# A nanobody against bacterial S-adenosylmethionine tRNA ribosyltransferase

A helical aspartate, paired with two arginines of the starting nanobody, marks this site on bacterial S-adenosylmethionine tRNA ribosyltransferase. Around it lie other acidic residues and a patch of leucines and proline. All structures and outcomes here are computed predictions, untested by experiment.

Target sequence: MMSESGTEPGAAIPRSPETAETTETPDLRDRAAASIRDLLRQRNGKTICPSETARAIGGDDWRDLMPLVRDVAAGLVDQGQVIVQQKCKTVDIAAARGPIRLAPGPTLNGTTSND

Starting nanobody: QVQLVESGGGLVQAGDSLRLSCAASGRTESIFAMAWFRQAPGKEREFVAAIRLYSGRTYYADSVRGRFTISKDNAKNTVNLRMNSLKSEDTAIYYCAAVFSLVKSEEYLESDVDYWGQGTQVTVSS

Backbone model:
Amino acid sequence: MMSESGTEPGAAIPRSPETAETTETPDLRDRAAASIRDLLRQRNGKTICPSETARAIGGDDWRDLMPLVRDVAAGLVDQGQVIVQQKCKTVDIAAARGPIRLAPGPTLNGTTSND
Amino acid sequence: QVQLVESGGGLVQAGDSLRLSCAASGRTESIFAMAWFRQAPGKEREFVAAIRLYSGRTYYADSVRGRFTISKDNAKNTVNLRMNSLKSEDTAIYYCAAVFSLVKSEEYLESDVDYWGQGTQVTVSS
């Protein structure tokens, strides 16, 4: 029981049960990760720009999502699912400045990263 | 699970400044935006300000624009509300709020909020 006595104003409001997002809409980080993986798999080995994911999940707000998408991509790099490139060279995403491309990493193909 | 802890409330005189802070813990990577709402006695809780944590973009209710500033602390999943030129009308319980979804409107609604803090009292006396 979440206390109405200790958080009474919040108890009537949060409606985290608003149900609008937590039950039907994965959080934006999960959506970004899924979008990156899906786009890379569809591109048959070609690269994508992070803005493609940002637009897919955020539409007209995509610029505000770019830092989130880059952060998610860094996590996927750590998992081996994505490689980051600049000017056709693999780079360290933490050190990269300016536009980057995302390419398939060794663990992207399907099922291998299920831990 | 996200926990939000507000601090910084208190009693001040009209015209004074006050800084509220909200620290988030738990699954904070899911938080896209943090916001402040307030509830004055006998009134409905109303939006005050919000910040998108990844971009830093900010939003303000018209009643506080130019007087209040929301900001984030890069390292700590903490947001602050600096309240300048306080008026008696600003007396309220101020609630920190965490929002997981992309809210496209200029103001946030209570229904957009996924987690609330316990609130901190701000009292502005003449």
């Amino acid at each position: 029981m979440m206390s109405e006595s200790g958080t009474e104003p919040g108890a009537a409001i949060p409606r985290s049960p608003e149900t609008a997002e937590t039950t039907e809409t994965p959080d934006l980080r999960d959506r970004a990760a899924a979008s990156i993986r899906d786009l890379l798999r569809q591109r048959n080995g070609k690269t994508i720009c992070p803005s493609e994911t940002a637009r897919a999940i955020g539409g007209d707000d995509w610029r505000d999502l770019m830092p989130l998408v880059r952060d998610v991509a860094a996590g996927l790099v750590d998992q081996g699912q994505v490689i980051v490139q600049q000017k056709c060279k693999t780079v360290d995403i933490a050190a990269a400045r300016g536009p980057i491309r995302l390419a398939p990493g060794p663990t992207l193909n399907g099922t291998t990263s299920n831990d | 699970q996200v926990q939000l802890v507000e601090s910084g409330g208190g009693l001040v005189q009209a015209g004074d400044s006050l800084r509220l802070s909200c620290a988030a813990s738990g699954r904070t990577e899911s938080i896209f935006a943090m916001a402040w709402f307030r509830q004055a006695p006998g009134k409905e809780r109303e939006f005050v300000a919000a910040i998108r944590l990844y971009s830093g973009r900010t939003y303000y209710a018209d009643s506080v624009r130019g007087r209040f500033t929301i900001s984030k602390d890069n390292a700590k999943n903490t947001v602050n509300l600096r309240m300048n030129s306080l008026k008696s009308e600003d007396t309220a319980i101020y609630y920190c709020a965490a929002v997981f979804s992309l809210v496209k409107s200029e103001e946030y609604l209570e229904s957009d909020v996924d987690y609330w803090g316990q609130g901190t009292q701000v009292t502005v006396s003449s």

Numbering is sequential along each chain, not by an antibody scheme, and all mutations are in the binder. At the start, binder R52 and R57 in CDR2 share that aspartate, target D64, while binder F32 and Y54 cover the nonpolar patch.

## S101->N and K104->R

In CDR3, S101 grazes target L28, and K104 lightly touches target G58 and D61. The mutant is predicted to behave as an improved binder and becomes the running best.

The pose shifts. R104 forms a salt bridge with target D61 and a hydrogen bond to the target G58 backbone, while N101 only skims the surface. Arginine's broad charged head plausibly helps, though neither mutation is tested alone.

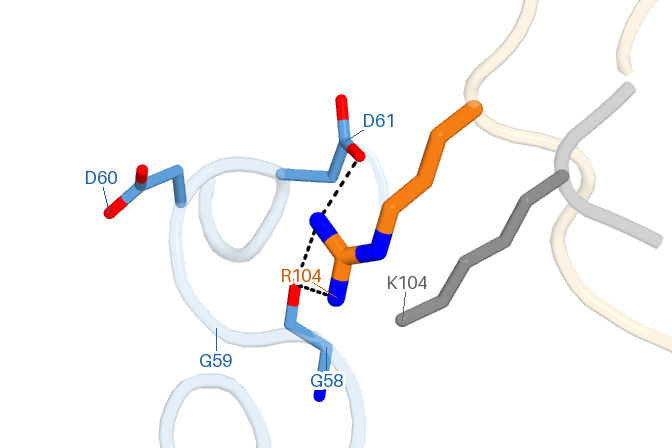
K104->R beside target G58 to D61, with the old side chain gray, the new one orange and target residues blue. In every panel, a dashed line is a polar contact in that particular model; the text goes by what most predictions agree on, which may be fewer bonds.

## E29->D, S55->V and L109->E

E29 in CDR1 brushes target R29, S55 in CDR2 rests against target D64, and L109 in CDR3 has no lasting contact. Predicted binding goes up sharply, and all three mutations carry forward.

V55 reaches target P67 as well as D64, and binder R52 and R57 now also lie against that aspartate. Contacts at the other two positions are unchanged. Valine's nonpolar branch suits a proline ring, but its share of the gain is unknown.

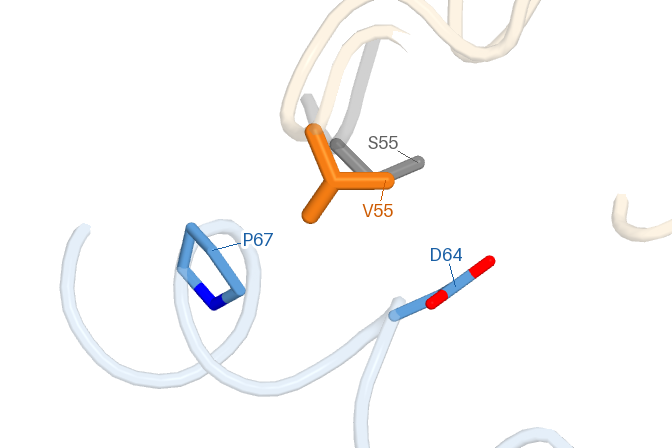
S55->V beside target D64 and P67.

## R52->N and R104->T

R52 forms salt bridges with target D61 and D64, and R104 holds target G58 and D61. The binder bearing these mutations is expected to engage far less tightly than the running best.

No reliable pose emerges. Both replacements are short and neutral, so lost charge pairing is a likely cause.

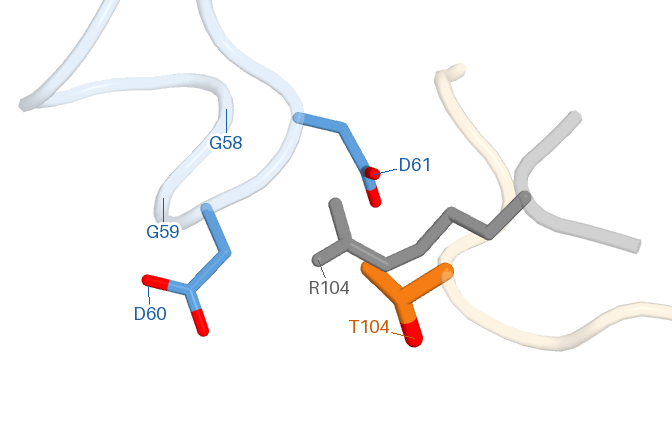
R104->T beside target G58 to D61.

## R52->Y and Y54->F

In CDR2, R52 pairs with target D61 and D64, while Y54 hydrogen-bonds to target R29 and covers target P67 and L68. Benchmarked against the running best, the mutant ranks far lower for predicted binding.

Its placement is uncertain. It gives up both a positive charge and the hydroxyl at position 54, and either loss could matter.

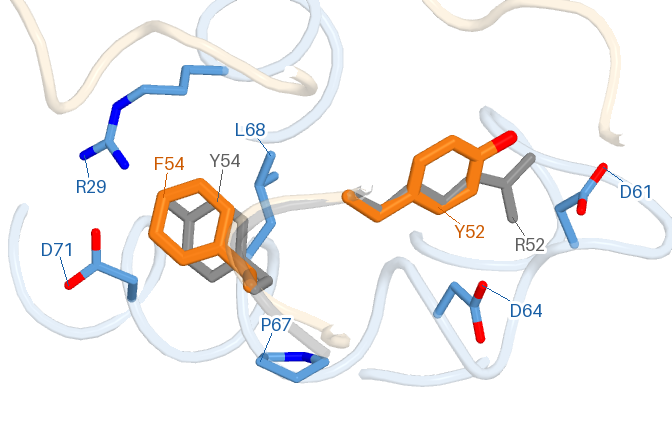
R52->Y and Y54->F, overlaid on the earlier pose, near target R29, D61, D64, P67 and L68.

## S105->G

S105 in CDR3 makes no consistent contact with the target. The mutant and the running best are predicted to bind about the same, so serine stays.

Glycine finds no partner either, suggesting that this side chain contributes little.

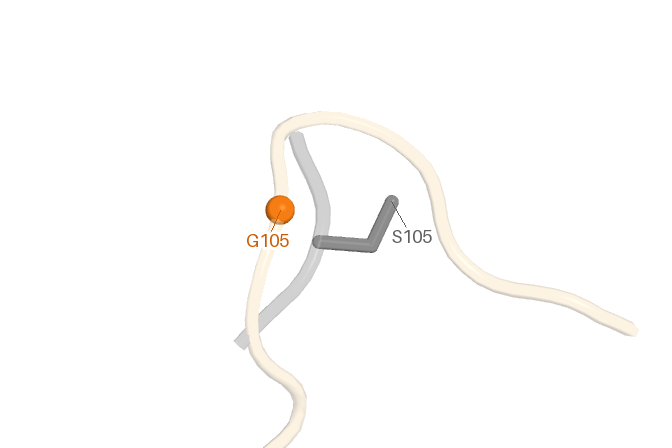
S105->G, with the old binder overlaid on the new pose and no target residue near enough to draw.

## D29->Q and A33->S

In CDR1, D29 grazes target R29 and A33 has no stable contact. With these mutations installed, the binder is predicted to be superior, and it becomes the running best.

Q29 still only grazes target R29, and S33 gains no partner. The contacts do not explain the gain.

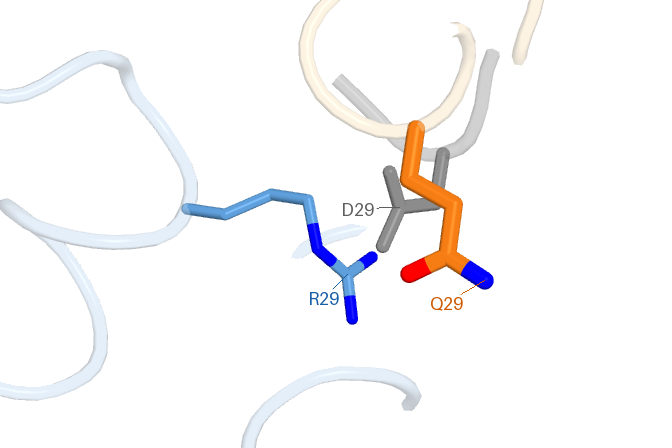
D29->Q beside target R29.

## S30->T, F32->L and L102->M

In CDR1, S30 hydrogen-bonds to target D27, and F32 nestles against target L28, L65 and L68. L102 in CDR3 rests on target G58 and D61. The mutant is modelled as a severely compromised binder.

It has no dependable pose. Although each mutation is conservative, together they may spoil a close fit, for example by removing the broad ring from among the leucines.

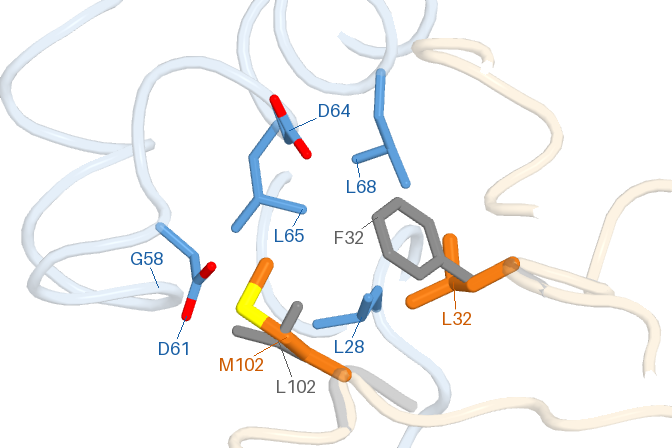
F32->L and L102->M, overlaid on the earlier pose, near target L28, G58, D61, L65 and L68.

## N101->Y and L102->Y

N101 skims target P26, D27, L28 and R31, and its neighbour L102 lies against target G58 and D61. Predicted binding goes down steeply.

The mutant cannot be placed with confidence. Two adjacent aromatic rings may be more than this surface can accommodate.

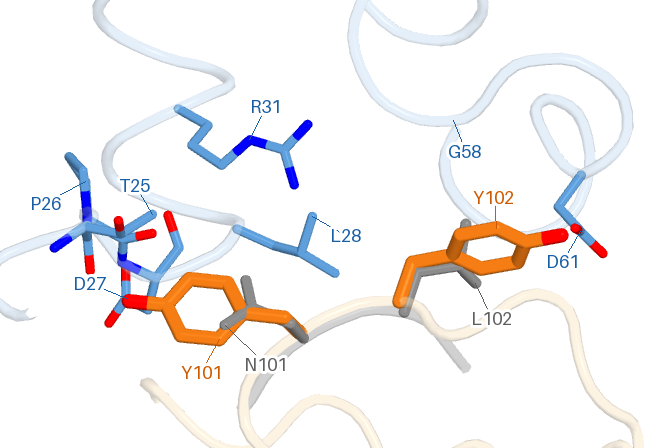
N101->Y and L102->Y, overlaid on the earlier pose, near target T25 to L28, R31, G58 and D61.

## S30->K and Y54->V

S30 hydrogen-bonds to target D27. Y54 covers target P67 and L68 and, at this stage, hydrogen-bonds to target R29 and D71. The binder bearing both mutations is predicted to engage far less tightly than the running best.

No trustworthy pose results. Lysine may be too long for serine's place despite the nearby acid, and valine lacks tyrosine's reach and hydroxyl.

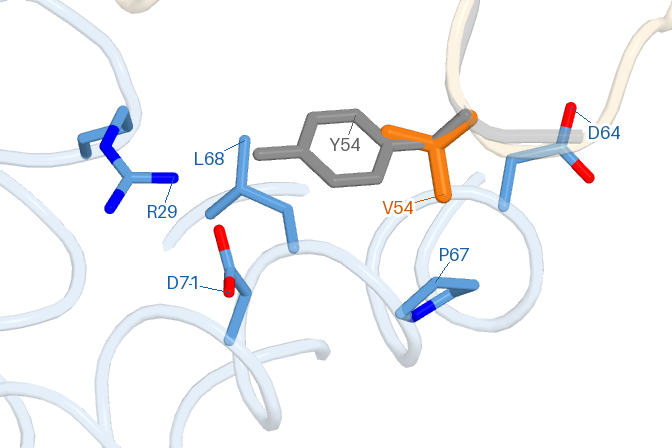
Y54->V, overlaid on the earlier pose, near target R29, D64, P67, L68 and D71.

## R52->G and R57->S

Both arginines form salt bridges with target D64, and R52 also reaches target D61. Against the running best, the mutant ranks far lower for computed binding.

Neither replacement keeps a steady contact. Binder Y54 loses its bond to target D71, and binder L102 comes off target G58. A new hydrogen bond from binder N101 to target R31 apparently cannot offset these losses.

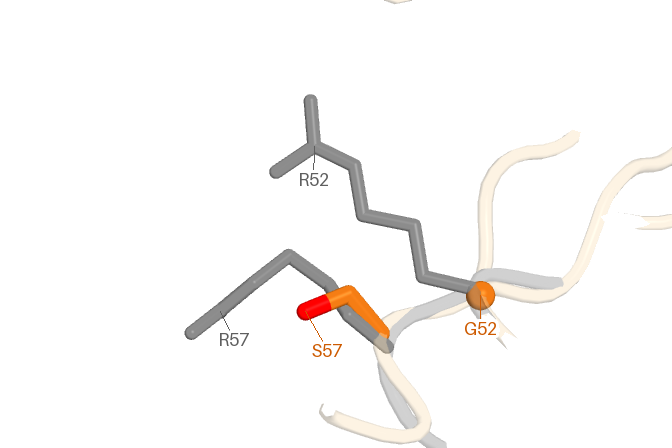
R52->G and R57->S, with the old binder overlaid on the new pose and no target residue near enough to draw.

## L102->F

L102 sits against target G58 and D61. Versus the running best, the mutant is predicted to bind much more weakly.

Its pose is unresolved, but this single mutation shows that position 102 is sensitive. The ring is probably too bulky or rigid for a spot so close to the target backbone.

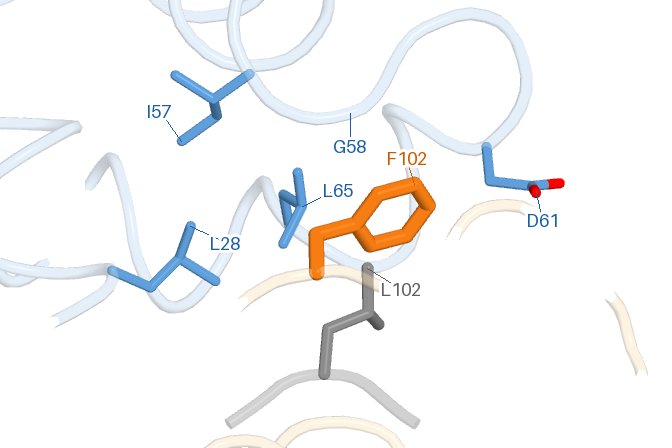
L102->F among target L28, I57, G58, D61 and L65.

## Q29->G, R52->K and F100->L

Q29 brushes target R29, R52 bridges target D61 and D64, and F100 in CDR3 leans on target D27. With these mutations installed, the binder is expected to be far inferior.

In a shifted pose, K52 keeps target D64 but misses D61, and binder Y54, R57 and R104 lose contacts. G29 still brushes target R29, L100 makes a backbone hydrogen bond with target L28, and binder F32 reaches target D64. Lysine may be unable to span both acids, though the other mutations could share the blame.

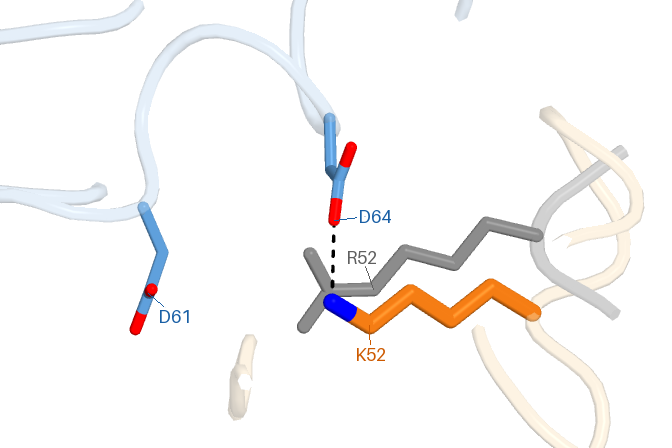
R52->K beside target D61 and D64.

## F100->N

The F100 ring lies against target D27. The mutant is predicted to behave about like the running best, which keeps phenylalanine.

N100 only grazes target D27 and L28, and binder S30 loses its hydrogen bond to target D27. Neither the ring nor that bond seems essential here.

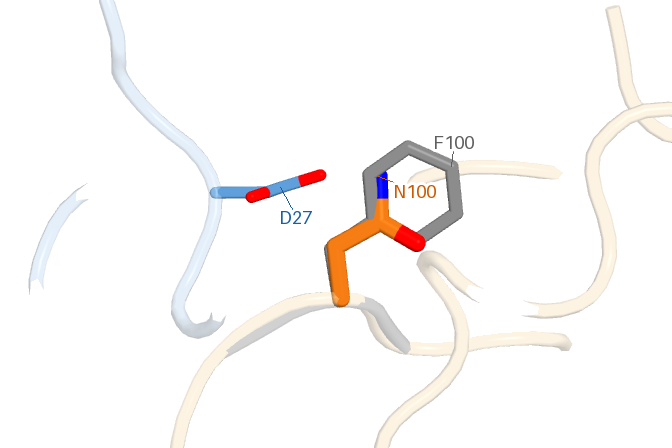
F100->N beside target D27, with the old binder overlaid on the new pose.

## N101->M

N101 makes only glancing contact with target P26, D27, L28 and R31. Predicted binding goes up, and the mutant becomes the running best.

M101 settles firmly against those same residues, probably because its longer, flexible, nonpolar chain fills the space better. Binder R27 gains a hydrogen bond to the target T25 backbone, while binder Y54 loses its bond to target D71.

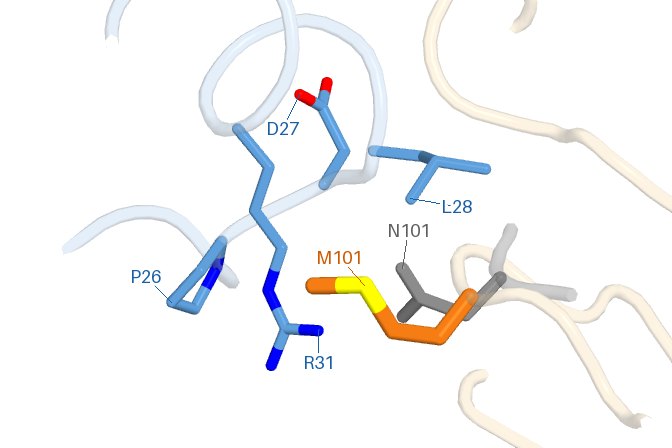
N101->M beside target P26, D27, L28 and R31.

## Y54->N and R104->H

Y54 bonds to target R29 and covers target P67 and L68, whereas R104 now only brushes target I57 to G59 and D61. The binder bearing these mutations is modelled as engaging far less tightly than the running best.

N54 hydrogen-bonds to the target D64 backbone, and H104 bonds to and rests on target D61. Binder R52, V55 and R57 all lose packing, which suggests that new hydrogen bonds do not compensate for a loosened CDR2.

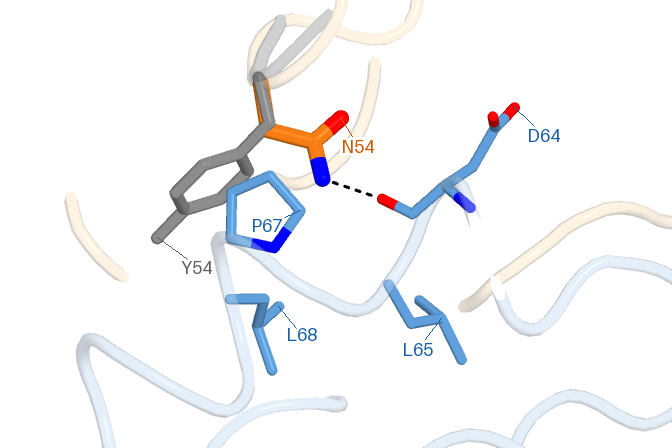
Y54->N near target D64, L65, P67 and L68, with the old binder overlaid on the new pose.

## F100->L and L102->M

F100 now rests on target T25 and D27, and L102 on target G58 and D61. Benchmarked against the running best, the mutant ranks far lower for predicted binding.

No convincing pose appears. Position 102 is the likelier cause, since position 100 tolerates asparagine, but both mutants with L100 also fare badly and neither mutation is isolated.

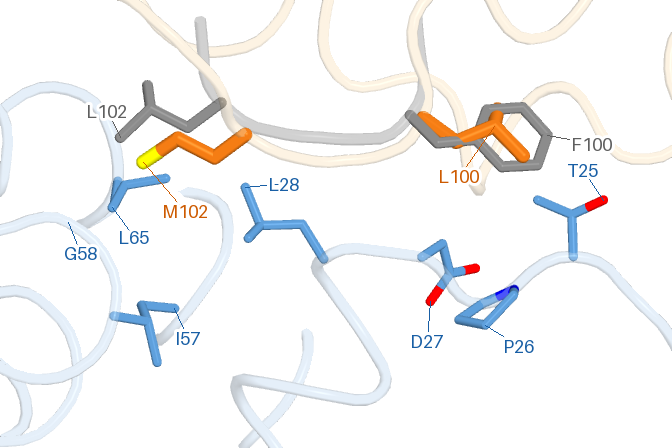
F100->L and L102->M, overlaid on the earlier pose, near target T25 to L28, I57, G58 and L65.

## R52->M and R57->E

R52 and R57 both pair with target D64, and R52 also with target D61. Versus the running best, the mutant is expected to bind far more weakly.

It has no reliable placement. Methionine cannot form a salt bridge, and glutamate probably repels the target's acids.

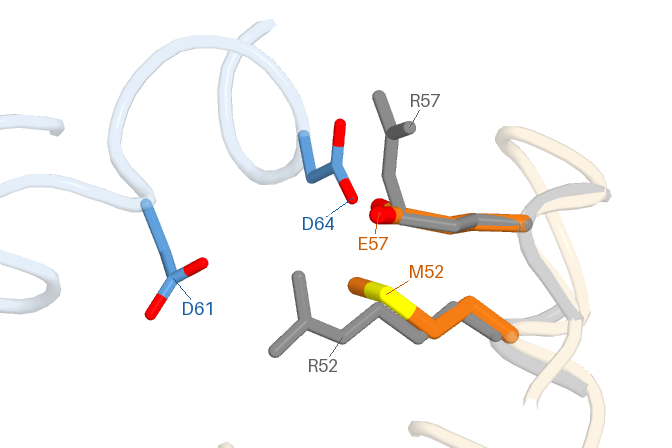
R52->M and R57->E, overlaid on the earlier pose, beside target D61 and D64.

## The resulting design

The best design carries E29->Q (by way of D), A33->S, S55->V, S101->M (by way of N), K104->R and L109->E. Its predicted binding is far better than that of the start, and its interface is modelled with confidence.

Final sequence: QVQLVESGGGLVQAGDSLRLSCAASGRTQSIFSMAWFRQAPGKEREFVAAIRLYVGRTYYADSVRGRFTISKDNAKNTVNLRMNSLKSEDTAIYYCAAVFMLVRSEEYEESDVDYWGQGTQVTVSS

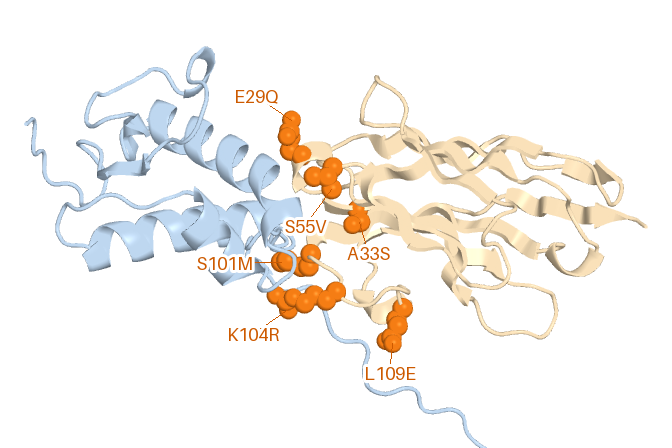
The final complex, with the target pale blue, the binder pale orange and side chains that differ from the start as orange spheres.

## What this target wants

The predictions favor arginines at binder positions 52 and 57 to meet target D64, with R52 also reaching target D61. Every mutant replacing R52 fares far worse, though always alongside other mutations. Over target L28, L65, P67 and L68, they favor the binder's aromatic F32 and Y54 with a small nonpolar V55.

In CDR3, they favor flexible methionine at 101, against target P26 to L28 and R31, and leucine at 102, against target G58 and D61. The binder's small polar S30 bonds to target D27, and binder R27 pairs with target E24 and D27. Binder position 100 tolerates asparagine, and 105 tolerates glycine.

The predictions argue against removing or reversing CDR2's positive charge, replacing binder F32 or Y54, and placing a ring at 102. Even conservative mutations at these positions deserve testing one at a time.